Mutations in a nanobody designed against a bacterial ASCH domain-containing protein

The target was an ASCH domain-containing protein from Pseudomonadota, or possibly one domain of it. The site spanned helices, loops and a strand, combining a hydrophobic patch with acidic and basic side chains.

Target sequence: MQTLGVVPRLFPDIVSGRKTSTIRWREGPIVTGLLRYVCDGNPNLTAVVRVTRVTTMPLREAARYLGREAVWPDTVMLEGMREHYPEISLDDPVEIIEHLTPDQTAELLSDSNA

Starting nanobody (VHH) sequence: EVQLVESGGGLVQPGGSLRLSCAASGFTLGDYYNSWVRQAPGKGLEWIGRINTGGSTLYNPSLKSLVTISRDNSKNTLYLQMNSLRAEDTATYYCATFTPGDRPGSDDYWGQGTTVTVSS

Predicted structure:
Amino acid sequence: MQTLGVVPRLFPDIVSGRKTSTIRWREGPIVTGLLRYVCDGNPNLTAVVRVTRVTTMPLREAARYLGREAVWPDTVMLEGMREHYPEISLDDPVEIIEHLTPDQTAELLSDSNA
Amino acid sequence: EVQLVESGGGLVQPGGSLRLSCAASGFTLGDYYNSWVRQAPGKGLEWIGRINTGGSTLYNPSLKSLVTISRDNSKNTLYLQMNSLRAEDTATYYCATFTPGDRPGSDDYWGQGTTVTVSS
């Protein structure tokens, strides 16, 4: 099963279902299907989600794709991404990974076993 | 329940100053990036600036000399100080919280806005 790390600050948002996408650079390939998030520094804290779409684009396009242009101008987007990828630029291709919540994923798996 | 409530708007004369407040409940502002955004009548949203989790500020270059963002973590309240106001600063002002660098699904919260009118 494919995995992605997530900072502890964001892990509760994945569990609650508030966070259903992530922007990654050079952490691929990630494909549709099951994905395990692993909390950085806490390897026993995990959440399984179903990836529904993966889209590649230059970082400068991500805010518009996600409908967040008003709160993610280029400077804010770059600052946030550089917390994780210090050398990233606006021209670098990023993967926008969209997925179901853990609860929706669990319902899907439960239904297929019934 | 997560809630953001802006206040402090109203009518102000050109050249005047105004301080807007944004009180948060149901979560801790300092755990997120916090922004002020405005919308002039008939216009799109305009980003004013943000304060990050460490308290560092960043401003729209066109507004940098006119605005100051601060946060009082003990009151869970975000502030926008505006000076030298002009008619073009007439707008509805919103506060928002978010986590930059990721799509913040349903966890982005916006206040209902507070209206500032700059007029003689």
């Amino acid at each position: 099963m494919q995995t992605l790390g997530v900072v502890p600050r964001l892990f509760p948002d994945i569990v609650s279902g508030r966070k259903t996408s992530t922007i990654r650079w050079r952490e691929g390939p990630i494909v549709t299907g099951l994905l395990r998030y692993v909390c950085d520094g806490n390897p026993n804290l995990t959440a399984v989600v179903r990836v529904t779409r993966v889209t590649t684009m230059p970082l400068r396009e991500a805010a518009r794709y996600l409908g967040r242009e008003a709160v993610w101008p280029d400077t804010v987007m770059l600052e946030g991404m550089r917390e994780h990828y210090p050398e990233i630029s606006l021209d670098d291709p990023v993967e926008i990974i969209e997925h179901l919540t853990p609860d929706q994923t669990a319902e899907l798996l439960s239904d297929s076993n019934a | 329940e997560v809630q953001l409530v802006e206040s402090g708007g109203g009518l102000v004369q050109p050249g005047g100053s105004l301080r807007l407040s944004c009180a948060a409940s149901g979560f801790t502002l300092g755990d997120y990036y916090n922004s002020w955004v405005r919308q002039a009548p008939g216009k799109g949203l305009e980003w004013i600036g943000r304060i990050n989790t460490g308290g560092s500020t960043l401003y729209n270059p066109s507004l940098k000399s006119l605005v100051t963002i601060s946060r009082d973590n003990s009151k869970n309240t975000l502030y926008l100080q505006m000076n030298s106001l002009r008619a073009e600063d007439t707008a509805t002002y919103y506060c928002a919280t978010f986590t930059p660098g990721d799509r913040p699904g349903s966890d982005d919260y916006w206040g209902q806005g507070t209206t500032v009118t700059v007029s003689s």

Numbering runs sequentially along each chain and follows no antibody scheme. All structures were predicted, and the binding outcomes were computed from them rather than measured. Each nanobody mutant was compared with the parent sequence, meaning the best design at that point.

The first mutant combined D31F in CDR1 with D102N in CDR3. Asp31 had only grazed target Arg9, whereas Asp102 formed a salt bridge with target Lys19 and hydrogen bonds to target Thr22 and the Ile23 backbone. Predicted binding was weaker, and the complex could not be modelled reliably. Loss of the Asp102 charge may have contributed, but the two mutations were not separated.

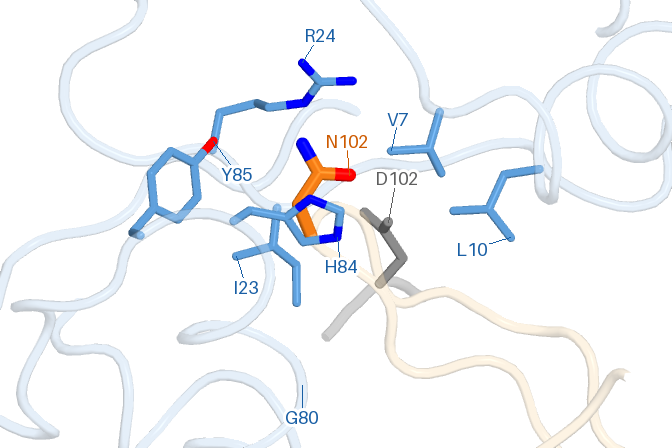
D102N overlaid on the parent pose, with the old side chain gray, the new one orange and target residues, including Val7, Leu10, Ile23 and His84, blue. These views use one predicted model apiece and draw its polar contacts as dashes; the discussion ignores those that don't recur across predictions.

R50K in CDR2 and D108Y in CDR3 altered two salt-bridging residues, Arg50 having paired with target Glu79 and Asp108 with target Arg68. This mutant came out behind in the prediction. Its placement was uncertain, so the effect of the shorter cation could not be distinguished from that of the missing acid.

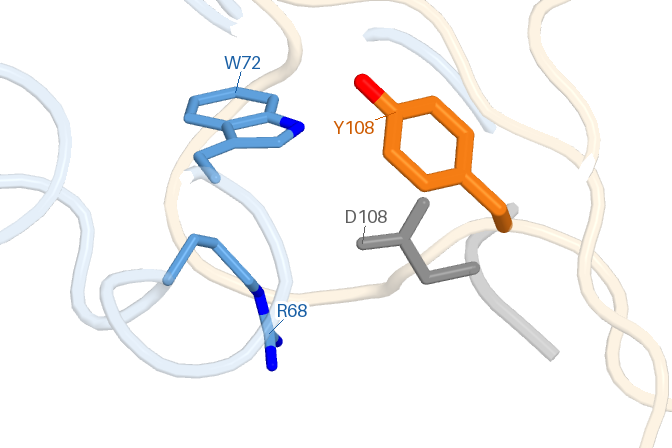
D108Y beside target Arg68 and Trp72.

Y33K was paired with R103L. In CDR1, Tyr33 had rested against target Val76 and Glu79 and hydrogen-bonded to Glu83, while Arg103 in CDR3 brushed target Lys19 and Ile23. The mutant was expected to be a weaker binder and had no dependable pose. Lysine may have been a poor substitute for the flat aromatic ring, despite the nearby acids.

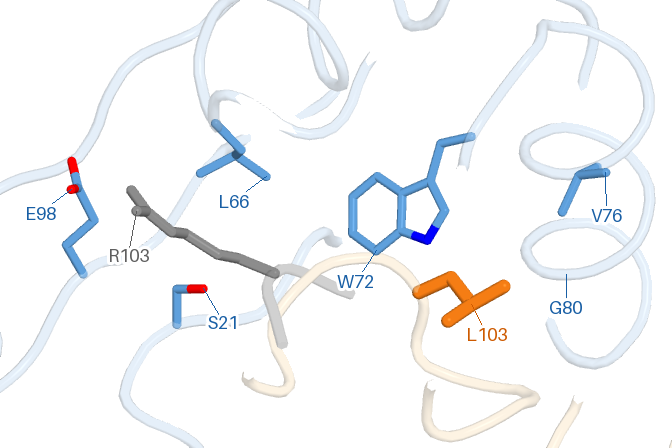
R103L overlaid on the parent pose, with target Ser21, Leu66, Trp72 and Val76.

N52Y and F98V replaced a CDR2 asparagine that hydrogen-bonded to target Glu79 and a CDR3 ring that lay against target Val71, Trp72 and Val76. Together they were predicted to diminish binding. No clear arrangement emerged, although valine could have underfilled the hydrophobic patch, or tyrosine crowded the polar contact.

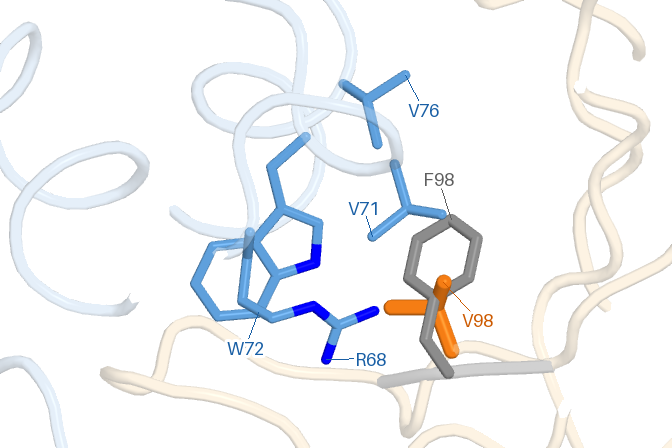
F98V superimposed on the parent pose near target Arg68, Val71, Trp72 and Val76.

F98R changed the same ring and was accompanied by R103K, at a position with only marginal contact. Predicted binding was weaker, with the interface unresolved. Placing a charge against the target's hydrophobic patch was a plausible cost, though a contribution from R103K could not be excluded.

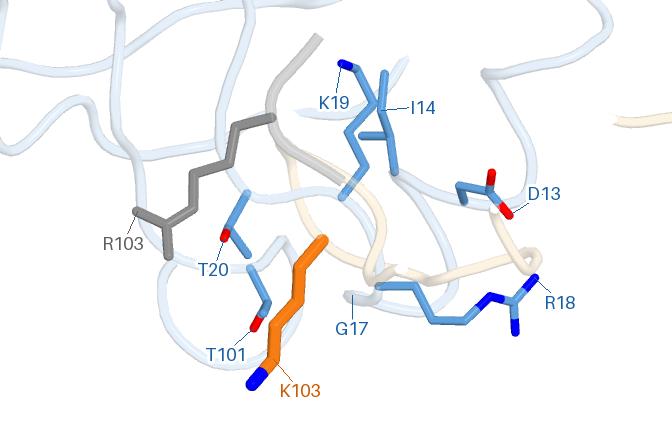
R103K from the F98R mutant, overlaid on the parent pose with target Asp13, Arg18, Lys19 and Thr20.

R103K was also combined with R50F, which replaced the binder's salt-bridge partner for target Glu79. The pair came out behind in the prediction and gave no trustworthy contacts. Phenylalanine offers a carboxylate neither a charge nor a hydrogen bond, which may have been part of the reason.

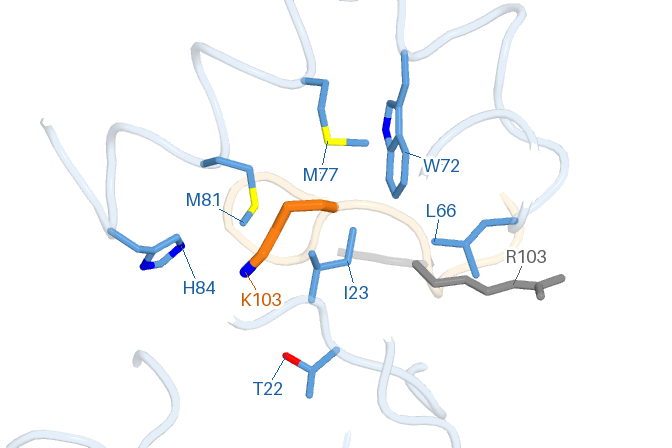
R103K from the R50F mutant, overlaid on the parent pose with target Ile23, Trp72, Met81 and His84.

D108Y was then made alone, removing the acid that paired with target Arg68. Predicted binding was essentially unchanged, and the parent sequence was kept. Tyr108 lay against target Arg68 and Val71, and new contacts elsewhere included binder Val2 with target Arg18. Added packing apparently offset the lost salt bridge, which pointed to R50K, alone or in combination, as the liability in the earlier pair.

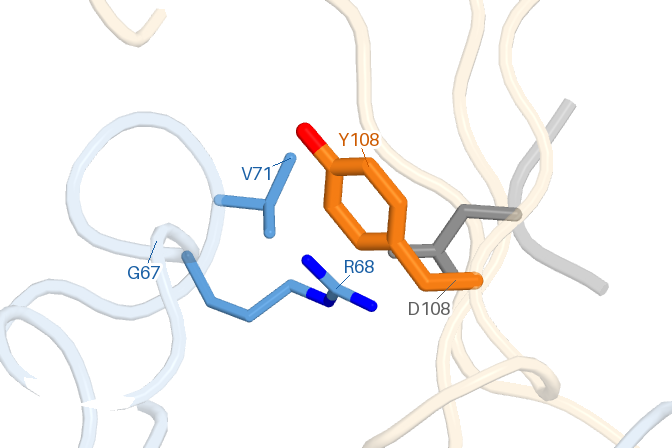
D108Y with target Gly67, Arg68 and Val71.

R50H exchanged the arginine paired with target Glu79 for histidine. The mutant came out about level in the prediction and was not carried forward. His50 hydrogen-bonded to Glu79 and touched target Val76, while binder Leu58 reached target Thr75. A suitably placed hydrogen bond with extra packing thus seemed able to stand in for the salt bridge.

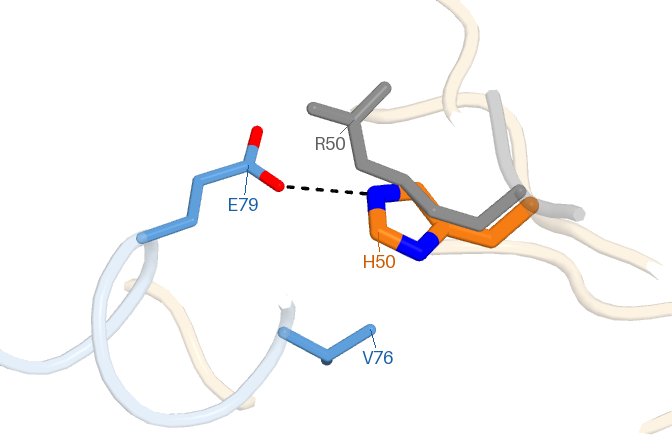
R50H next to target Val76 and Glu79.

N52Y was tried with D107F. Asn52 had hydrogen-bonded to target Glu79, and Asp107 in CDR3 sat against target Arg18, near the like-charged target Asp13. The result was expected to be a weaker binder, and it could not be placed with confidence. Any relief of charge repulsion was presumably outweighed by the cost of one or both new rings.

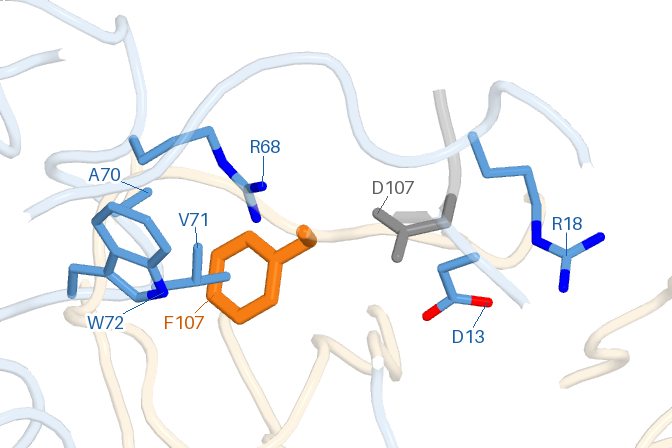
D107F superimposed on the parent pose, with target Asp13, Arg18, Arg68 and Trp72.

Y32R and S106T affected a CDR1 residue without steady contact and a CDR3 residue that skimmed target Arg18. They made little difference to predicted binding and were not retained. Arg32 formed a salt bridge with target Asp13 but approached the positive Arg18, and Thr106 met target Arg68. Attraction and repulsion may have roughly cancelled.

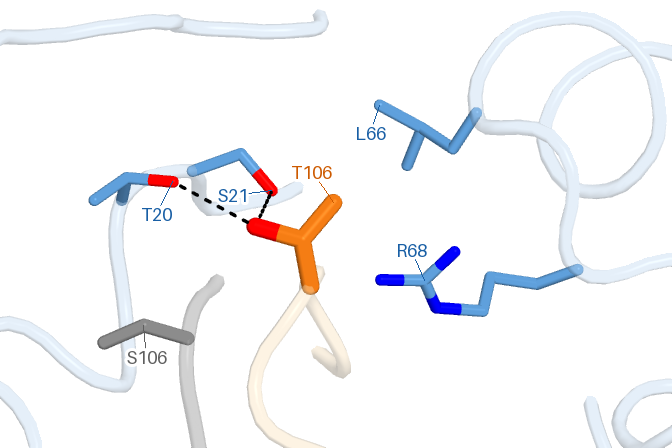
S106T with target Thr20, Ser21, Leu66 and Arg68, the parent binder being overlaid on the mutant pose.

Y33H and A96M shrank the ring that contacted target Val76, Glu79 and Glu83 and enlarged a residue at the base of CDR3 that just reached target Val71. These mutations were predicted to diminish binding, and the pose became uncertain. Reduced coverage by histidine and crowding by methionine were both possible causes.

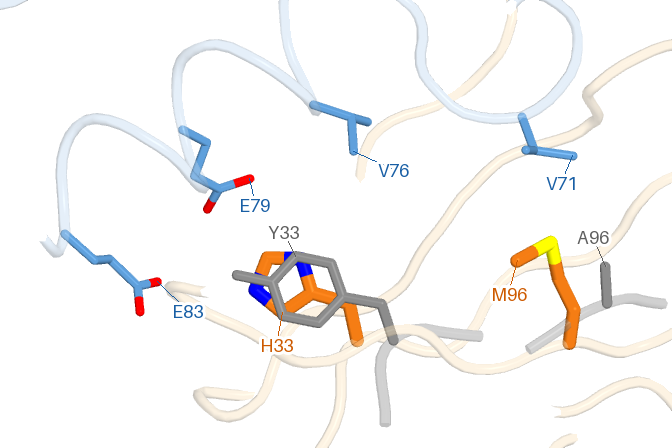
Y33H and A96M with target Val71, Val76, Glu79 and Glu83.

F98H placed histidine where phenylalanine had contacted target Val71, Trp72 and Val76. Predicted binding was stronger, and this mutant became the parent sequence. His98 gave up Val76 but stayed against Val71 and Trp72, adding a hydrogen bond to the latter. Elsewhere, binder Tyr32 bonded to target Asp13, the binder Arg103 backbone bonded to target Lys19, and framework Trp47 reached target Ala70. Unlike valine or arginine, histidine preserved an aromatic ring, and its polar nitrogens probably made it a better match than phenylalanine.

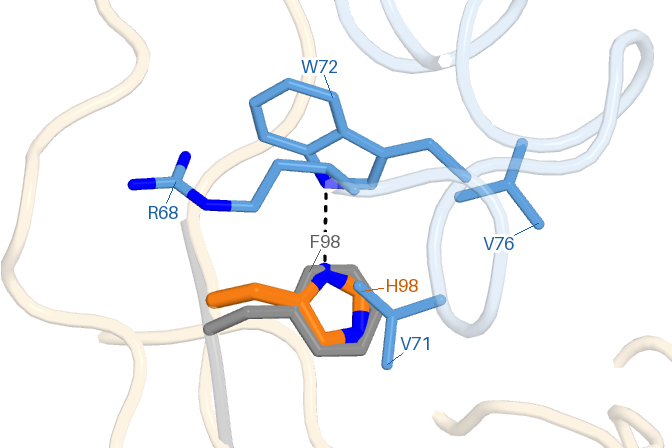
F98H among target Arg68, Val71, Trp72 and Val76.

On this background, R50K and D108G changed the residues that bridged to target Glu79 and Arg68, respectively. The mutant came out behind in the prediction, without a well-defined complex. Both mutants containing Lys50 had now fared poorly, suggesting that positive charge alone was insufficient there, although glycine also removed the side chain facing Arg68.

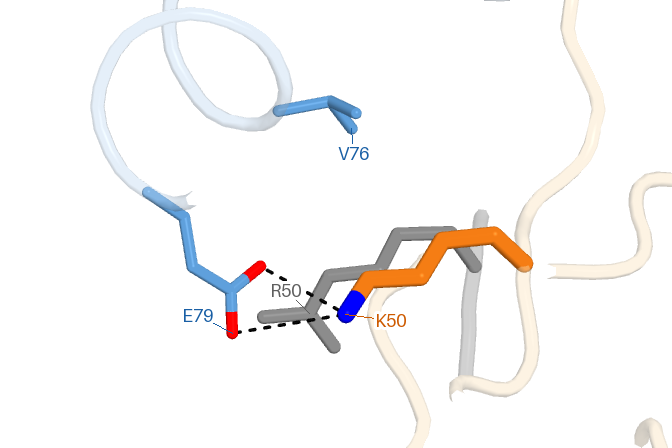
R50K facing target Val76 and Glu79.

T53R and P100V were introduced together. Thr53 in CDR2 had no consistent contact, and Pro100 in CDR3 lay against target Trp72 and Val76. The pair was predicted to boost binding, and both mutations entered the parent sequence. Arg53 formed a salt bridge with target Glu83 and leaned on target Arg9 despite their like charges. Val100 kept the proline's contacts and added target Met77. The gain could have come from the ion pair, the broader hydrophobic contact or both.

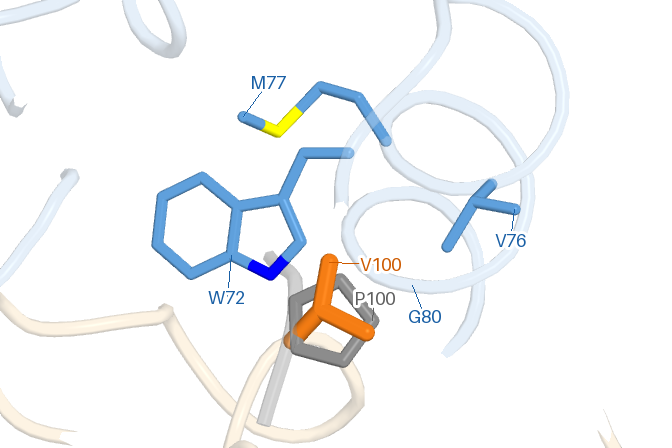
P100V with target Trp72, Val76, Met77 and Gly80.

R103F replaced an arginine that by now formed a salt bridge with target Glu27, lay along target Arg24, His84 and Tyr85, and bonded through its backbone to target Lys19. This mutant was expected to be a much weaker binder. Phe103 retained only the Arg24 contact. Binder His98 lost its hydrogen bond to target Trp72, and binder Pro104 lost its backbone bond to target Ile23 and its contact with Met81. Arg103 therefore appeared to anchor the surrounding loop, despite the like charge of target Arg24.

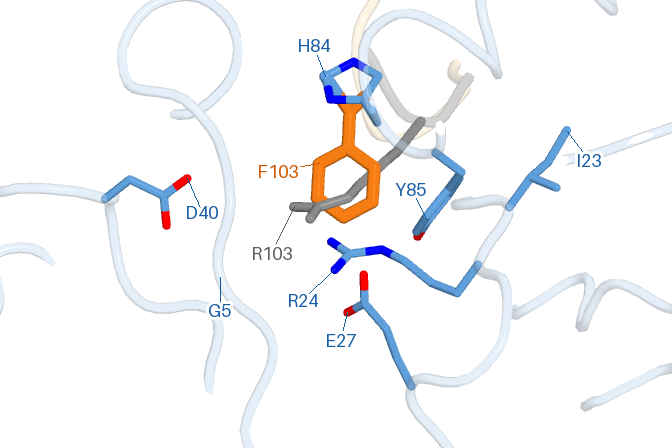
R103F with target Arg24, Glu27, Asp40, His84 and Tyr85.

G101Y and D107Y put two tyrosines into CDR3. Gly101 had made glancing contact with target Arg9, Gly80, Glu83 and His84, and Asp107 rested on target Arg18. Predicted binding was far weaker, and no reliable binding mode was found. The glycine may have occupied a space too tight for a ring, but its role was not isolated.

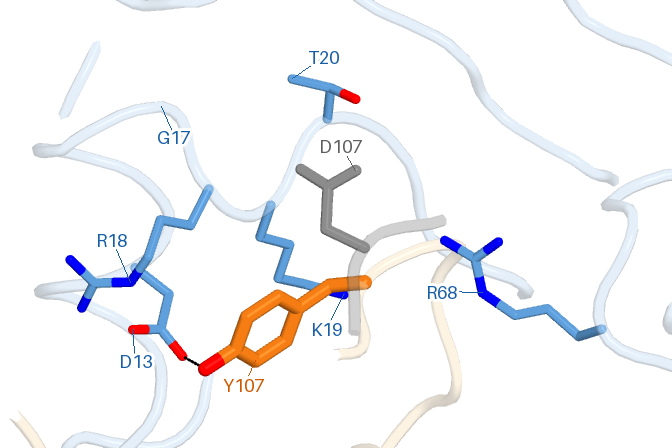
D107Y near target Asp13, Arg18, Lys19 and Arg68.

D31W and R103Q changed the residue grazing target Arg9 and the arginine paired with target Glu27. The mutant came out behind in the prediction. Trp31 still scarcely reached Arg9. Gln103 touched target Leu10 and Arg24 and kept the backbone bond to Lys19, but lacked the contacts with Glu27, His84 and Tyr85, while binder His98 disengaged from target Trp72. The resemblance to R103F supported an anchoring role for arginine.

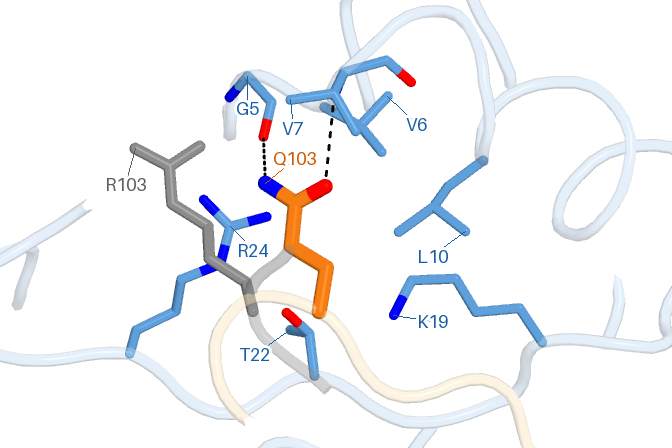
R103Q with target Val7, Leu10, Lys19 and Arg24.

P104G and D107P removed one CDR3 proline and introduced another. Pro104 had contacted target Ile23, Trp72 and Met81, with a backbone hydrogen bond to Ile23, and Asp107 lay on target Arg18. Predicted binding was far stronger, and the mutant became the parent sequence. The Gly104 backbone bonded to target Lys19, as that of Arg103 had previously, and Pro107 nestled against target Asp13, Arg18 and Lys19. Binder Val2, Asp31 and Tyr32 gained contacts with target Arg18, Arg9 and Leu10, respectively, while binder Ser106 released target Arg68. Relocating the rigid residue probably let the loop settle differently, and removing an acid near Asp13 may also have helped, but neither mutation was tested alone.

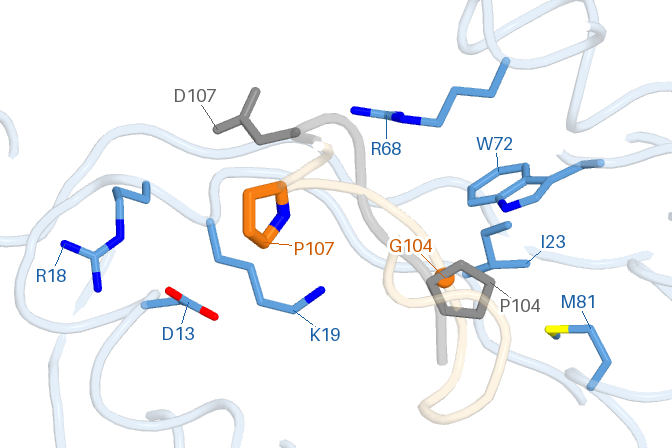
P104G and D107P with target Asp13, Arg18, Lys19, Ile23, Trp72 and Met81.

S106G removed a hydroxyl that now hydrogen-bonded to the backbone of target Arg18, Thr20 and Ser21, at a residue whose own backbone bonded to target Lys19 and Ser21. The mutation was predicted to diminish binding and was not kept. Gly106 bonded to target Arg68 instead, and although binder Gly101 and Gly105 gained backbone bonds, Val2, Tyr32 and Tyr33 lost some packing. The serine hydroxyl seemed to have pinned CDR3 to this stretch of target backbone.

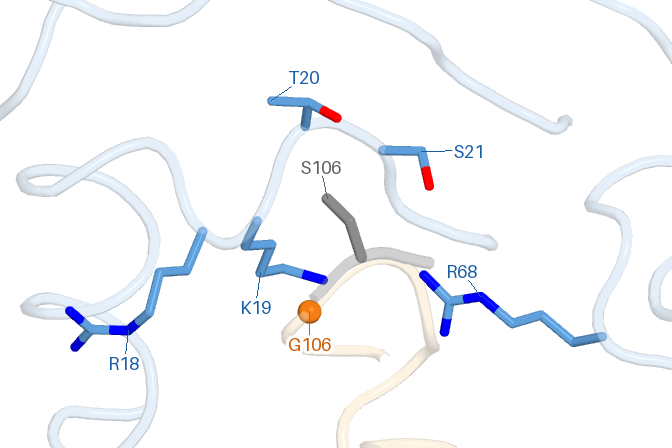
S106G with target Arg18, Lys19, Thr20, Ser21 and Arg68.

The best design overall carried T53R, F98H, P100V, P104G and D107P. Its interface was modelled with confidence, and it was expected to be a much stronger binder than the starting nanobody.

Final sequence: EVQLVESGGGLVQPGGSLRLSCAASGFTLGDYYNSWVRQAPGKGLEWIGRINRGGSTLYNPSLKSLVTISRDNSKNTLYLQMNSLRAEDTATYYCATHTVGDRGGSPDYWGQGTTVTVSS

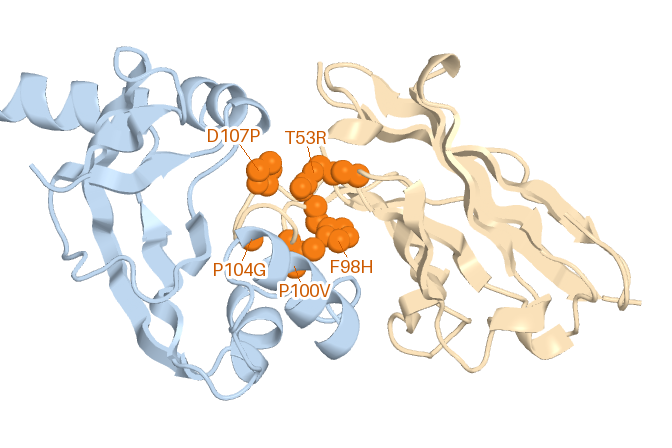
The whole final complex, with the target pale blue, the binder pale orange and the side chains that differ from the start as orange spheres.

Taken together, the predictions favored a binder that covered the target's hydrophobic patch from Ala70 to Met77 with framework Trp47 and Trp110, a hydrogen-bonding ring at position 98 and a compact nonpolar side chain at 100. Target Glu79 and Glu83 were met by hydrogen-bond donors and cations, namely binder Tyr33, Arg50, Asn52 and Arg53, with histidine tolerated at 50. In CDR3 the predictions favored arginine at 103, which finally paired with target Glu27 and Asp40, and serine at 106 to engage the target backbone, supported by the combination of Gly104 and Pro107. Binder position 108 accepted either aspartate or tyrosine against target Arg68.

The clearest changes to avoid were phenylalanine at binder position 103 and glycine at 106. With less certainty, because they appeared only in double mutants, the predictions also disfavored lysine or phenylalanine at 50, valine or arginine at 98, lysine or histidine at 33, asparagine at 102, and bulky aromatic residues at 52, 101 or 107.